Engineer: The target is an OTU domain-containing protein from Osteoglossocephalai: MWHFFFFFFSVTLSEEPCSVAAPVDILSYSQREWRGNTPKSVLIRKGYEAVAREFEGLRRVRGDNYCALRATLFQLLAQSHRLPTWMQNCDIKMWPSELKGPEKDLIGQWRFPFGGGRAAVEQMTHYLHLLKKRVTSPSHAEARESACQQVFRGQEEEYGLLEALKFLMLRTAAGLHAAMERGEDVPEFCCLLFARDSSRCPRSLFTNHLRLVGVSGGLEQVEMFLLGYSLQQTIRVYRLYKSDSEEFVTLYPNDHARTWPTITLLTEDDRHYNVPVSSCTSGFMKPHDGLPVSCL

The starting design is a 77-residue minibinder: MEFTLKELIAYKILSRIVKSGKLDEKFLKMFLKFLKRNKISEKRVKRIFRFAKEQNPSNKKVQKNLKQVYRLYLKSR

Structure prediction before any mutation:
């Protein structure tokens, strides 16, 4: 009888399988998962203690090769009341069909995890439209939470949106590479991104890195700069295992920190990314408590 | 021994400057601004230059350019 009660409770909680788990208390999570006294465990717990000064809760992201993109997309949808200008002023759904230059044939080679029947340009157009719609929808917290619950189910829409982020990265890399070849000013990370033998141009970046993200590998750290620049978001990562170093808080990028909105992620290893949230109980905040800790 | 991501970026900017036939003033400005914005200490900058020198042991032009860029860094700090 008791296993029936536990079983029904578990089925009810998992009836909508989420790729981003419900919030848990950060300090409780840290102490439960990192109980040893190894140097690594001590550093990670100290990192969580620092994060807990700003954020109450932690949401775990599904452990797959999309995790950095998924964590970023989640925060983009959950926090997106201040939109970058290009998201508001550009018809981004038309960007796949309007792609110019040597990279334009790559869109036709795009593969979607749940894709079928439609041409790749048509699918990417659809998911860019959905991305803009999701980001520009009503900004009150309940609507954003509802949108996240609808998107992060491990289904076609979620993976289509994740592939749309990869397309934005390719488009941005193509523009930056062309600007660099013309001798125009480019962000500093471009000197690392395009100096790798595996990504000297946007085509090789796609073939050797972006195409494989979600399939056989995740984003590398230099590609986090590209992601932040592509979204015009400052991606602030708490690198918990580096809590004793100046790299503990790393900004991707750090050259627009005062003008771009901030998305915050957590990582224990630079491979797996989770998201901190203002509350460990689904958007719960009492009016008389004042501003969340993250506002200070 | 092991470079941070910011040190790798700094190294790649430096490498691009010193491997050109003429010191590219645009990338030189980028390099110096990047070191300042990221508060990369002189000790860590020295390690970046030492590494760049070690990666180009028989290239006289690169060695000469490295010396020139390092002098410019010292004047700018």
């Amino acid at each position: 009888m008791w296993h029936f009660f536990f079983f029904f409770f578990s089925v009810t909680l998992s009836e909508e399988p989420c790729s981003v788990a419900a919030p848990v208390d950060i300090l409780s999570y840290s102490q439960r998962e990192w109980r040893g006294n190894t140097p690594k465990s001590v550093l990670i717990r100290k990192g969580y203690e620092a994060v807990a000064r700003e954020f109450e809760g932690l949401r775990r992201v599904r452990g797959d090769n999309y995790c950095a993109l998924r964590a970023t997309l989640f925060q983009l949808l959950a926090q997106s009341h201040r939109l970058p200008t290009w998201m508001q002023n550009c018809d981004i759904k038309m960007w796949p069909s309007e792609l110019k230059g040597p990279e334009k044939d790559l869109i036709g080679q795009w593969r979607f995890p749940f894709g079928g029947g439609r041409a790749a340009v048509e699918q990417m157009t659809h998911y860019l439209h959905l991305l803009k719609k999701r980001v520009t929808s009503p900004s009150h917290a309940e609507a954003r939470e509802s949108a996240c619950q609808q998107v992060f189910r491990g289904q076609e829409e979620e993976y289509g949106l994740l592939e749309a982020l990869k397309f934005l990265m390719l488009r941005t890399a193509a523009g930056l590479h062309a600007a660099m070849e013309r001798g125009e000013d480019v962000p500093e990370f471009c000197c690392l991104l395009f100096a790798r033998d595996s990504s000297r141009c946007p085509r090789s970046l796609f073939t050797n890195h972006l195409r494989l993200v979600g399939v056989s590998g995740g984003l590398e750290q230099v590609e986090m700069f590209l992601l932040g620049y592509s979204l015009q978001q400052t991606i602030r990562v708490y690198r918990l295992y580096k809590s004793d170093s100046e790299e503990f808080v790393t900004l991707y990028p750090n050259d627009h920190a005062r003008t771009w909105p901030t998305i915050t992620l957590l990582t224990e290893d630079d491979r797996h990314y989770n998201v901190p949230v203002s509350s460990c109980t689904s958007g719960f905040m009492k009016p008389h408590d004042g501003l969340p800790v993250s506002c200070l | 021994m092991e470079f941070t991501l910011k040190e790798l970026i700094a190294y790649k900017i430096l490498s691009r400057i010193v491997k050109s036939g003429k010191l590219d003033e645009k990338f030189l400005k980028m390099f110096l601004k990047f070191l300042k914005r990221n508060k990369i200490s002189e000790k860590r900058v020295k390690r970046i230059f030492r590494f760049a020198k070690e990666q180009n042991p028989s290239n006289k032009k690169v060695q000469k350019n490295l010396k020139q860029v390092y002098r410019l860094y010292l004047k700018s700090r």

How does it sit?

Analyst: Every structure and outcome here comes from computation, with nothing measured at the bench. The binder's first helix lays L5, L8, I9, K12, I13 and R16 across a largely hydrophobic target patch that includes M180, C191, L192, A195 and F225. The second helix brings F27, M30 and F34 alongside, while its K26 and R37 form salt bridges with target D185 and E188. From the third helix, R44 pairs with target E246.

Engineer: Binder L5 rests against target Q221 and F225. Is L5I an improvement?

Analyst: Yes, a predicted improvement, and it becomes the parent, the design that further substitutions build on. I5 keeps those neighbours and adds target V222. Branching closer to the backbone probably suits this spot.

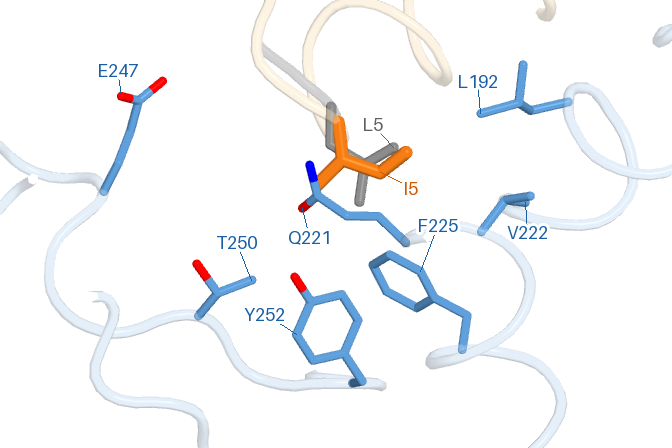
L5I near target Q221, V222 and F225, with the old side chain gray, the new one orange and target residues blue. Only one of the repeated predictions is pictured each time, with dashes for its possible hydrogen bonds; some don't hold up in repeat predictions, and the text doesn't count them.

Engineer: Binder L8 grazes target L192, while R16 brushes M180 and C191, and F27 leans on that same pair. Would L8M, R16I and F27M strengthen the grip?

Analyst: No, the predicted grip is far weaker, and the variant cannot be placed reliably. Losing the ring at 27 may matter, but the substitutions cannot be separated.

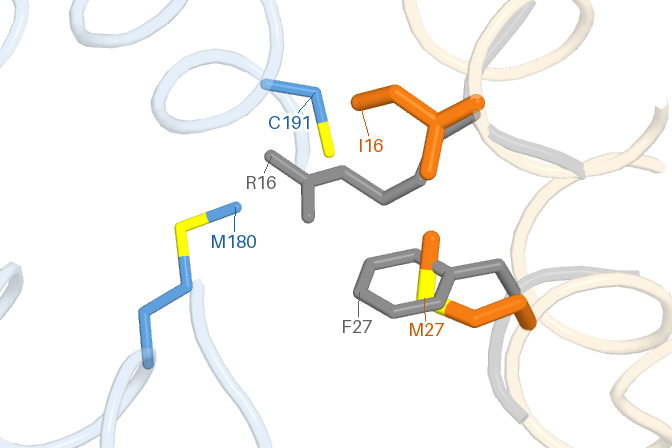
R16I and F27M overlaid on the parent's pose, beside target M180 and C191.

Engineer: Does R16K alone, at that light contact with M180 and C191, make a better binder?

Analyst: No, it is predicted to be no different, so R16 stays. K16 settles against both residues, and binder M30 gains target C191. Either long, positive side chain seems to serve.

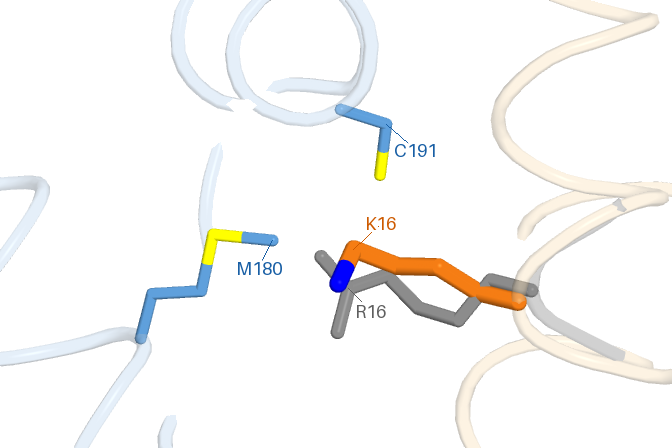
R16K beside target M180 and C191.

Engineer: Binder K22 and L23 lie in a loop and F49 in the third helix, none in steady contact with the target. Would K22P, L23R and F49V bind less well?

Analyst: No, about as well in the prediction, and the parent stands. M30 again picks up C191, but the new residues stay off the interface, which probably explains the tolerance.

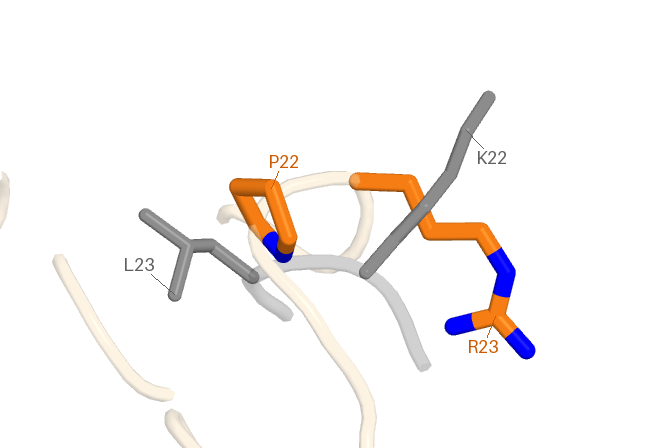
K22P and L23R, with no target residue close enough to draw.

Engineer: Binder K12 lies across target C191, L192 and A195, F27 meets M180 and C191, and M30 meets E188. Do K12Q, F27L and M30L improve on the parent?

Analyst: No, they are a large predicted step backward. Q12 and L30 keep their partners, but L27 loses hold of the target. Binder R37 also lets go of target N254 and D255, and the R44 salt bridge breaks. Leucine may be too short at 27, though it is not tested alone.

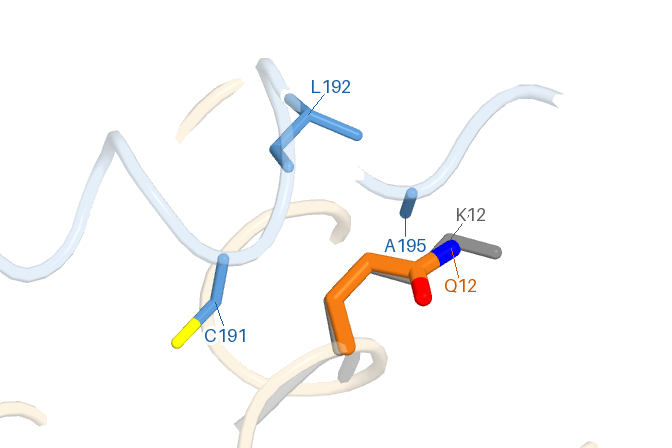
K12Q beside target C191, L192 and A195.

Engineer: Binder I9 nestles among target E188, F189, L192 and F225. K26 hydrogen-bonds to the backbone of G183 and E184, and R37 engages E188, N254 and D255. Would I9L, K26N and R37E tighten binding?

Analyst: No, predicted binding is far weaker, with no dependable pose. Glutamate at 37 could be repelled by E188 and D255, but either other substitution might also be responsible.

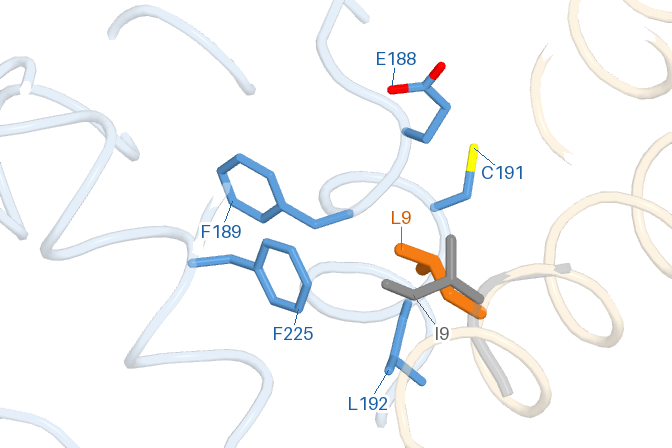
I9L overlaid on the parent's pose, among target E188, F189, C191, L192 and F225.

Engineer: Binder L8 only skims target L192. Does L8E make this a better binder?

Analyst: No, a far worse one by prediction, with no clear placement. A charge is probably costly beside that hydrophobic surface, however light the original contact.

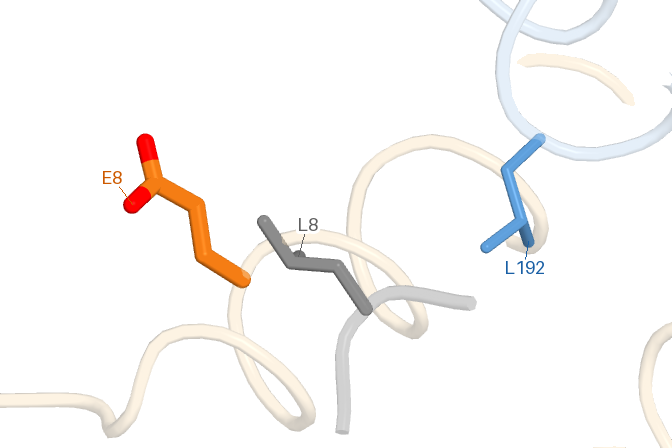
L8E beside target L192.

Engineer: Binder K12 covers target C191, L192 and A195, while R37 and R44 pair with E188 and E246. Would K12I, R37N and R44E bind less well?

Analyst: Yes, far less well as modelled, and the pose is uncertain. The variant removes positive charges and puts an acid where E246 had a partner. That plausibly hurts on this acidic surface, though no single substitution can be blamed.

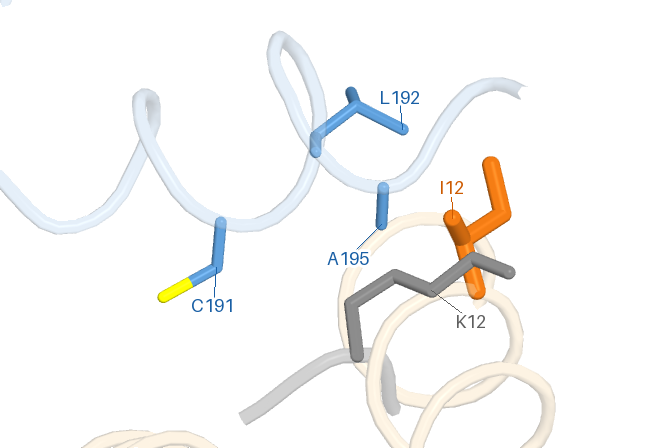
K12I beside target C191, L192 and A195.

Engineer: Binder K6 just reaches target N254, and K12 and F27 flank C191. Are K6Q, K12H and F27Y an improvement?

Analyst: Yes, a predicted improvement, and all three enter the parent. Q6 brushes target T250, H12 keeps the lysine's neighbours, and Y27 holds C191 but leaves M180. Binder I5 loses V222. These contacts do not explain the gain, and the credit belongs to the set.

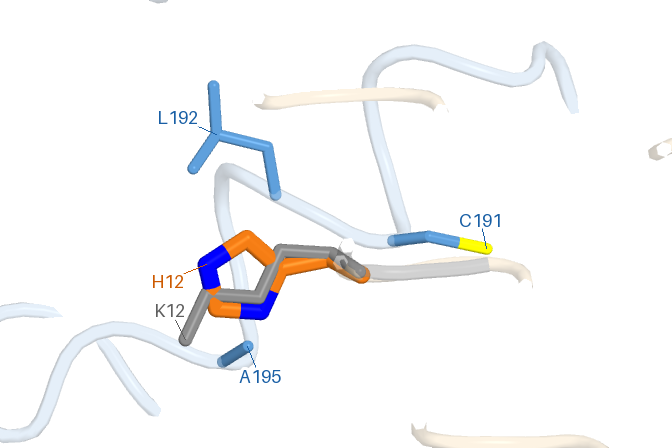
K12H beside target C191, L192 and A195.

Engineer: Binder K26 now hydrogen-bonds to the backbone of target G183. Would K26L strengthen the grip?

Analyst: No, it greatly weakens the predicted grip, and no trustworthy pose emerges. Leucine's side chain cannot donate that bond and has no charge to complement nearby E184 and D185, which may be why.

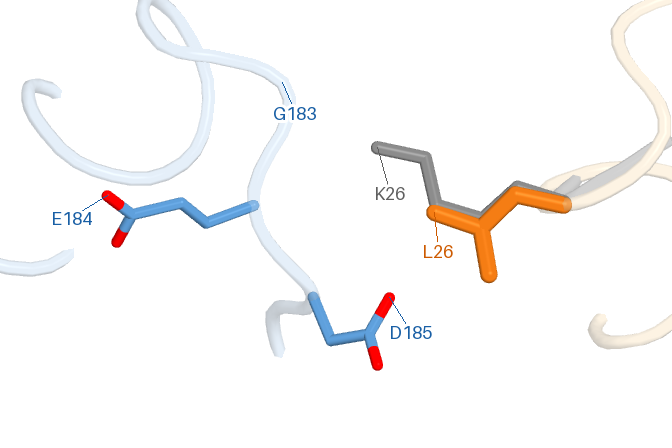
K26L overlaid on the parent's pose, near target G183, E184 and D185.

Engineer: Binder R16 touches target M180, Y27 touches C191, and R37 engages E188, N254 and D255. Do R16K, Y27K and R37H make a better binder?

Analyst: No, a much worse one is predicted. K16 only grazes M180, K27 has no steady partner, and H37 bonds to the N254 backbone without a salt bridge. Binder K26 trades G183 for D185, R44 loses E246, and I5 gains L192 and V222. Since R16K was tolerated earlier, suspicion falls on 27 or 37.

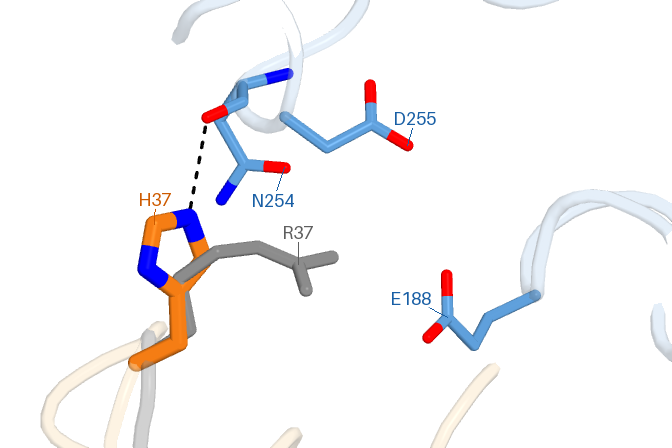
R37H near target E188, N254 and D255.

Engineer: Binder H12 sits over target C191, L192 and A195. Would H12F bind less well?

Analyst: No, about as well computationally, so H12 stays. F12 covers the same residues, suggesting that histidine's polar atoms are not essential here.

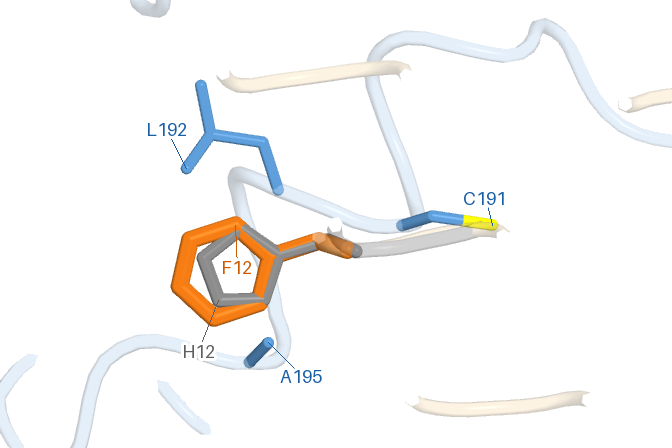
H12F beside target C191, L192 and A195.

Engineer: Binder L8 rests on target L192, K26 bonds to G183, and R37 pairs with E188. Do L8Q, K26I and R37L improve on the parent?

Analyst: No, they are a big predicted step backward, leaving the placement unresolved. A polar residue at 8 and a hydrophobic one at 26 echo the earlier single substitutions, so this says little about L37 itself.

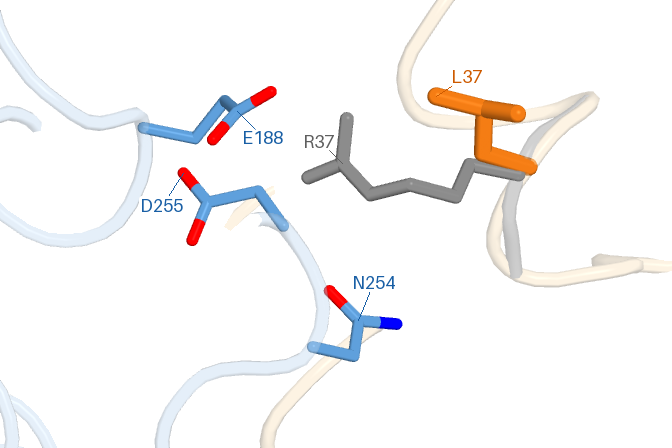
R37L overlaid on the parent's pose, near target E188, N254 and D255.

Engineer: Binder F34 lies against target E188. Would F34W strengthen the hold?

Analyst: No, predicted binding stays roughly where it was, and F34 remains. The larger ring also reaches F225 and N254, but binder R37 loses its hydrogen bond to N254. Those changes may offset each other.

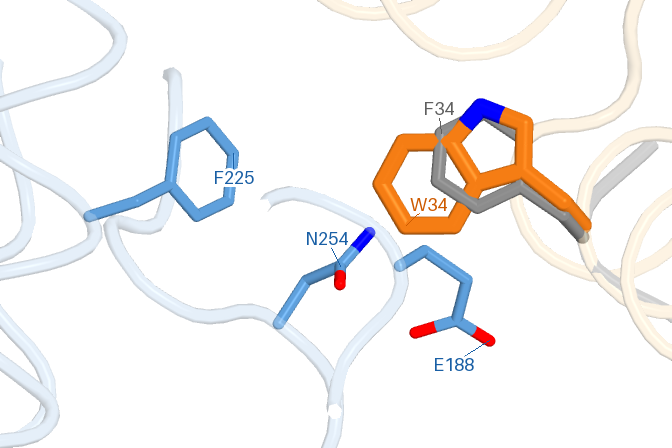
F34W beside target E188, F225 and N254.

Engineer: Does F34H, at that same contact with E188, make a better binder?

Analyst: No, the prediction is much the same, and the parent stands. H34 still meets E188, and R37 again loses its N254 bond. The site seems to accept rings of varied size and polarity.

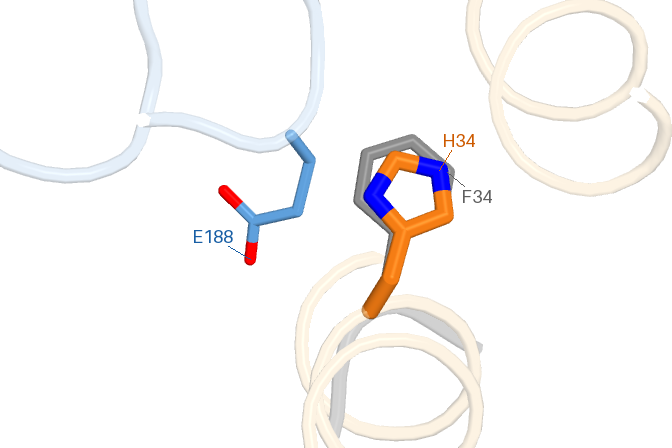
F34H beside target E188.

Engineer: Binder I9 fits among target E188, F189, L192 and F225. Would I9L alone bind less well?

Analyst: Yes, far less well in the prediction, with no settled pose. Leucine has the same size and similar hydrophobicity, so isoleucine's branching probably matters. This could by itself account for the earlier decline involving I9L.

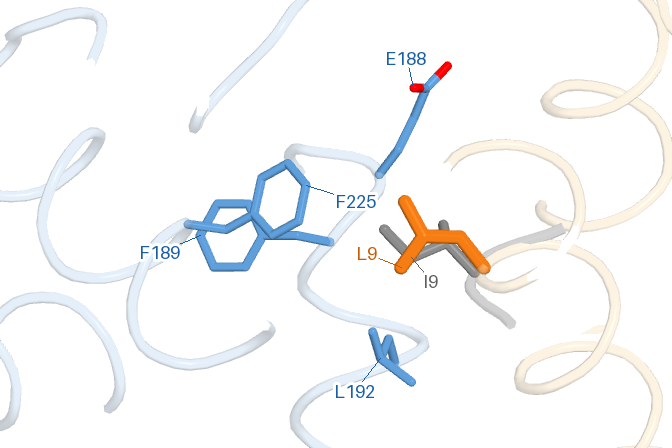
I9L among target E188, F189, L192 and F225.

Engineer: Binder R37 has its salt bridge to target E188, its hydrogen bond to N254 and its contact with D255. Is R37H alone an improvement?

Analyst: No, it is predicted to be on par, so R37 stays. H37 merely brushes N254, while binder K26 gains a bond to the target's E184 backbone. The salt bridge appears dispensable, which makes Y27K the likeliest cause in the R16K, Y27K and R37H variant, though a combined effect is possible.

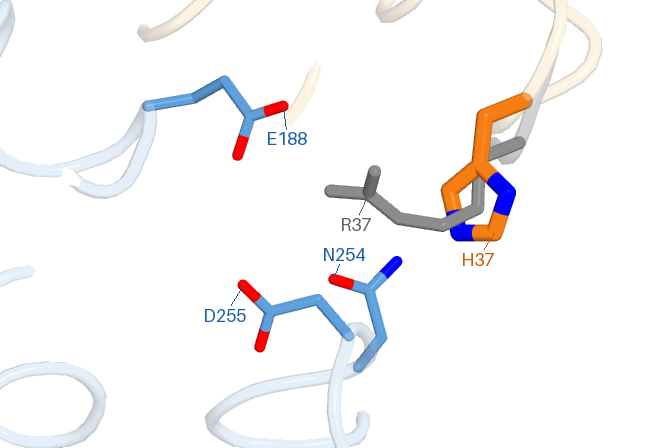
R37H near target E188, N254 and D255.

Engineer: Which design comes out best?

Analyst: The one carrying L5I, K6Q, K12H and F27Y, with a confidently modelled interface and far better predicted binding than the start: MEFTIQELIAYHILSRIVKSGKLDEKYLKMFLKFLKRNKISEKRVKRIFRFAKEQNPSNKKVQKNLKQVYRLYLKSR

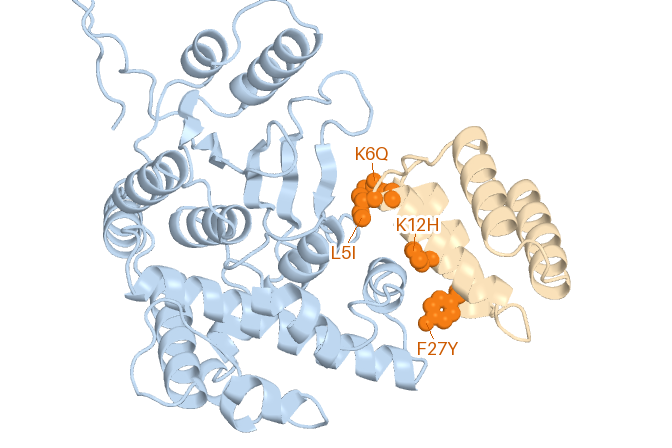
The final complex, target pale blue and binder pale orange, with side chains that differ from the start as orange spheres.

Engineer: What does this target want from a binder?

Analyst: The predictions favor a closely fitted hydrophobic face on the first helix: isoleucine at 5 against target Q221 and F225, leucine at 8 against L192, and isoleucine at 9 among E188, F189, L192 and F225. Histidine or phenylalanine serves at 12, and arginine or lysine at 16. On the second helix they favor lysine at 26, facing the target's G183 loop, and probably an aromatic ring at 27, beside C191, although that position never changes alone. Position 34 accepts several rings, and 37 takes arginine or histidine.

The clearest things to avoid are glutamate at 8 and leucine at 9 or 26. Acids at 37 or 44 and non-aromatic residues at 27 also look unfavorable, but that evidence comes only from combined substitutions.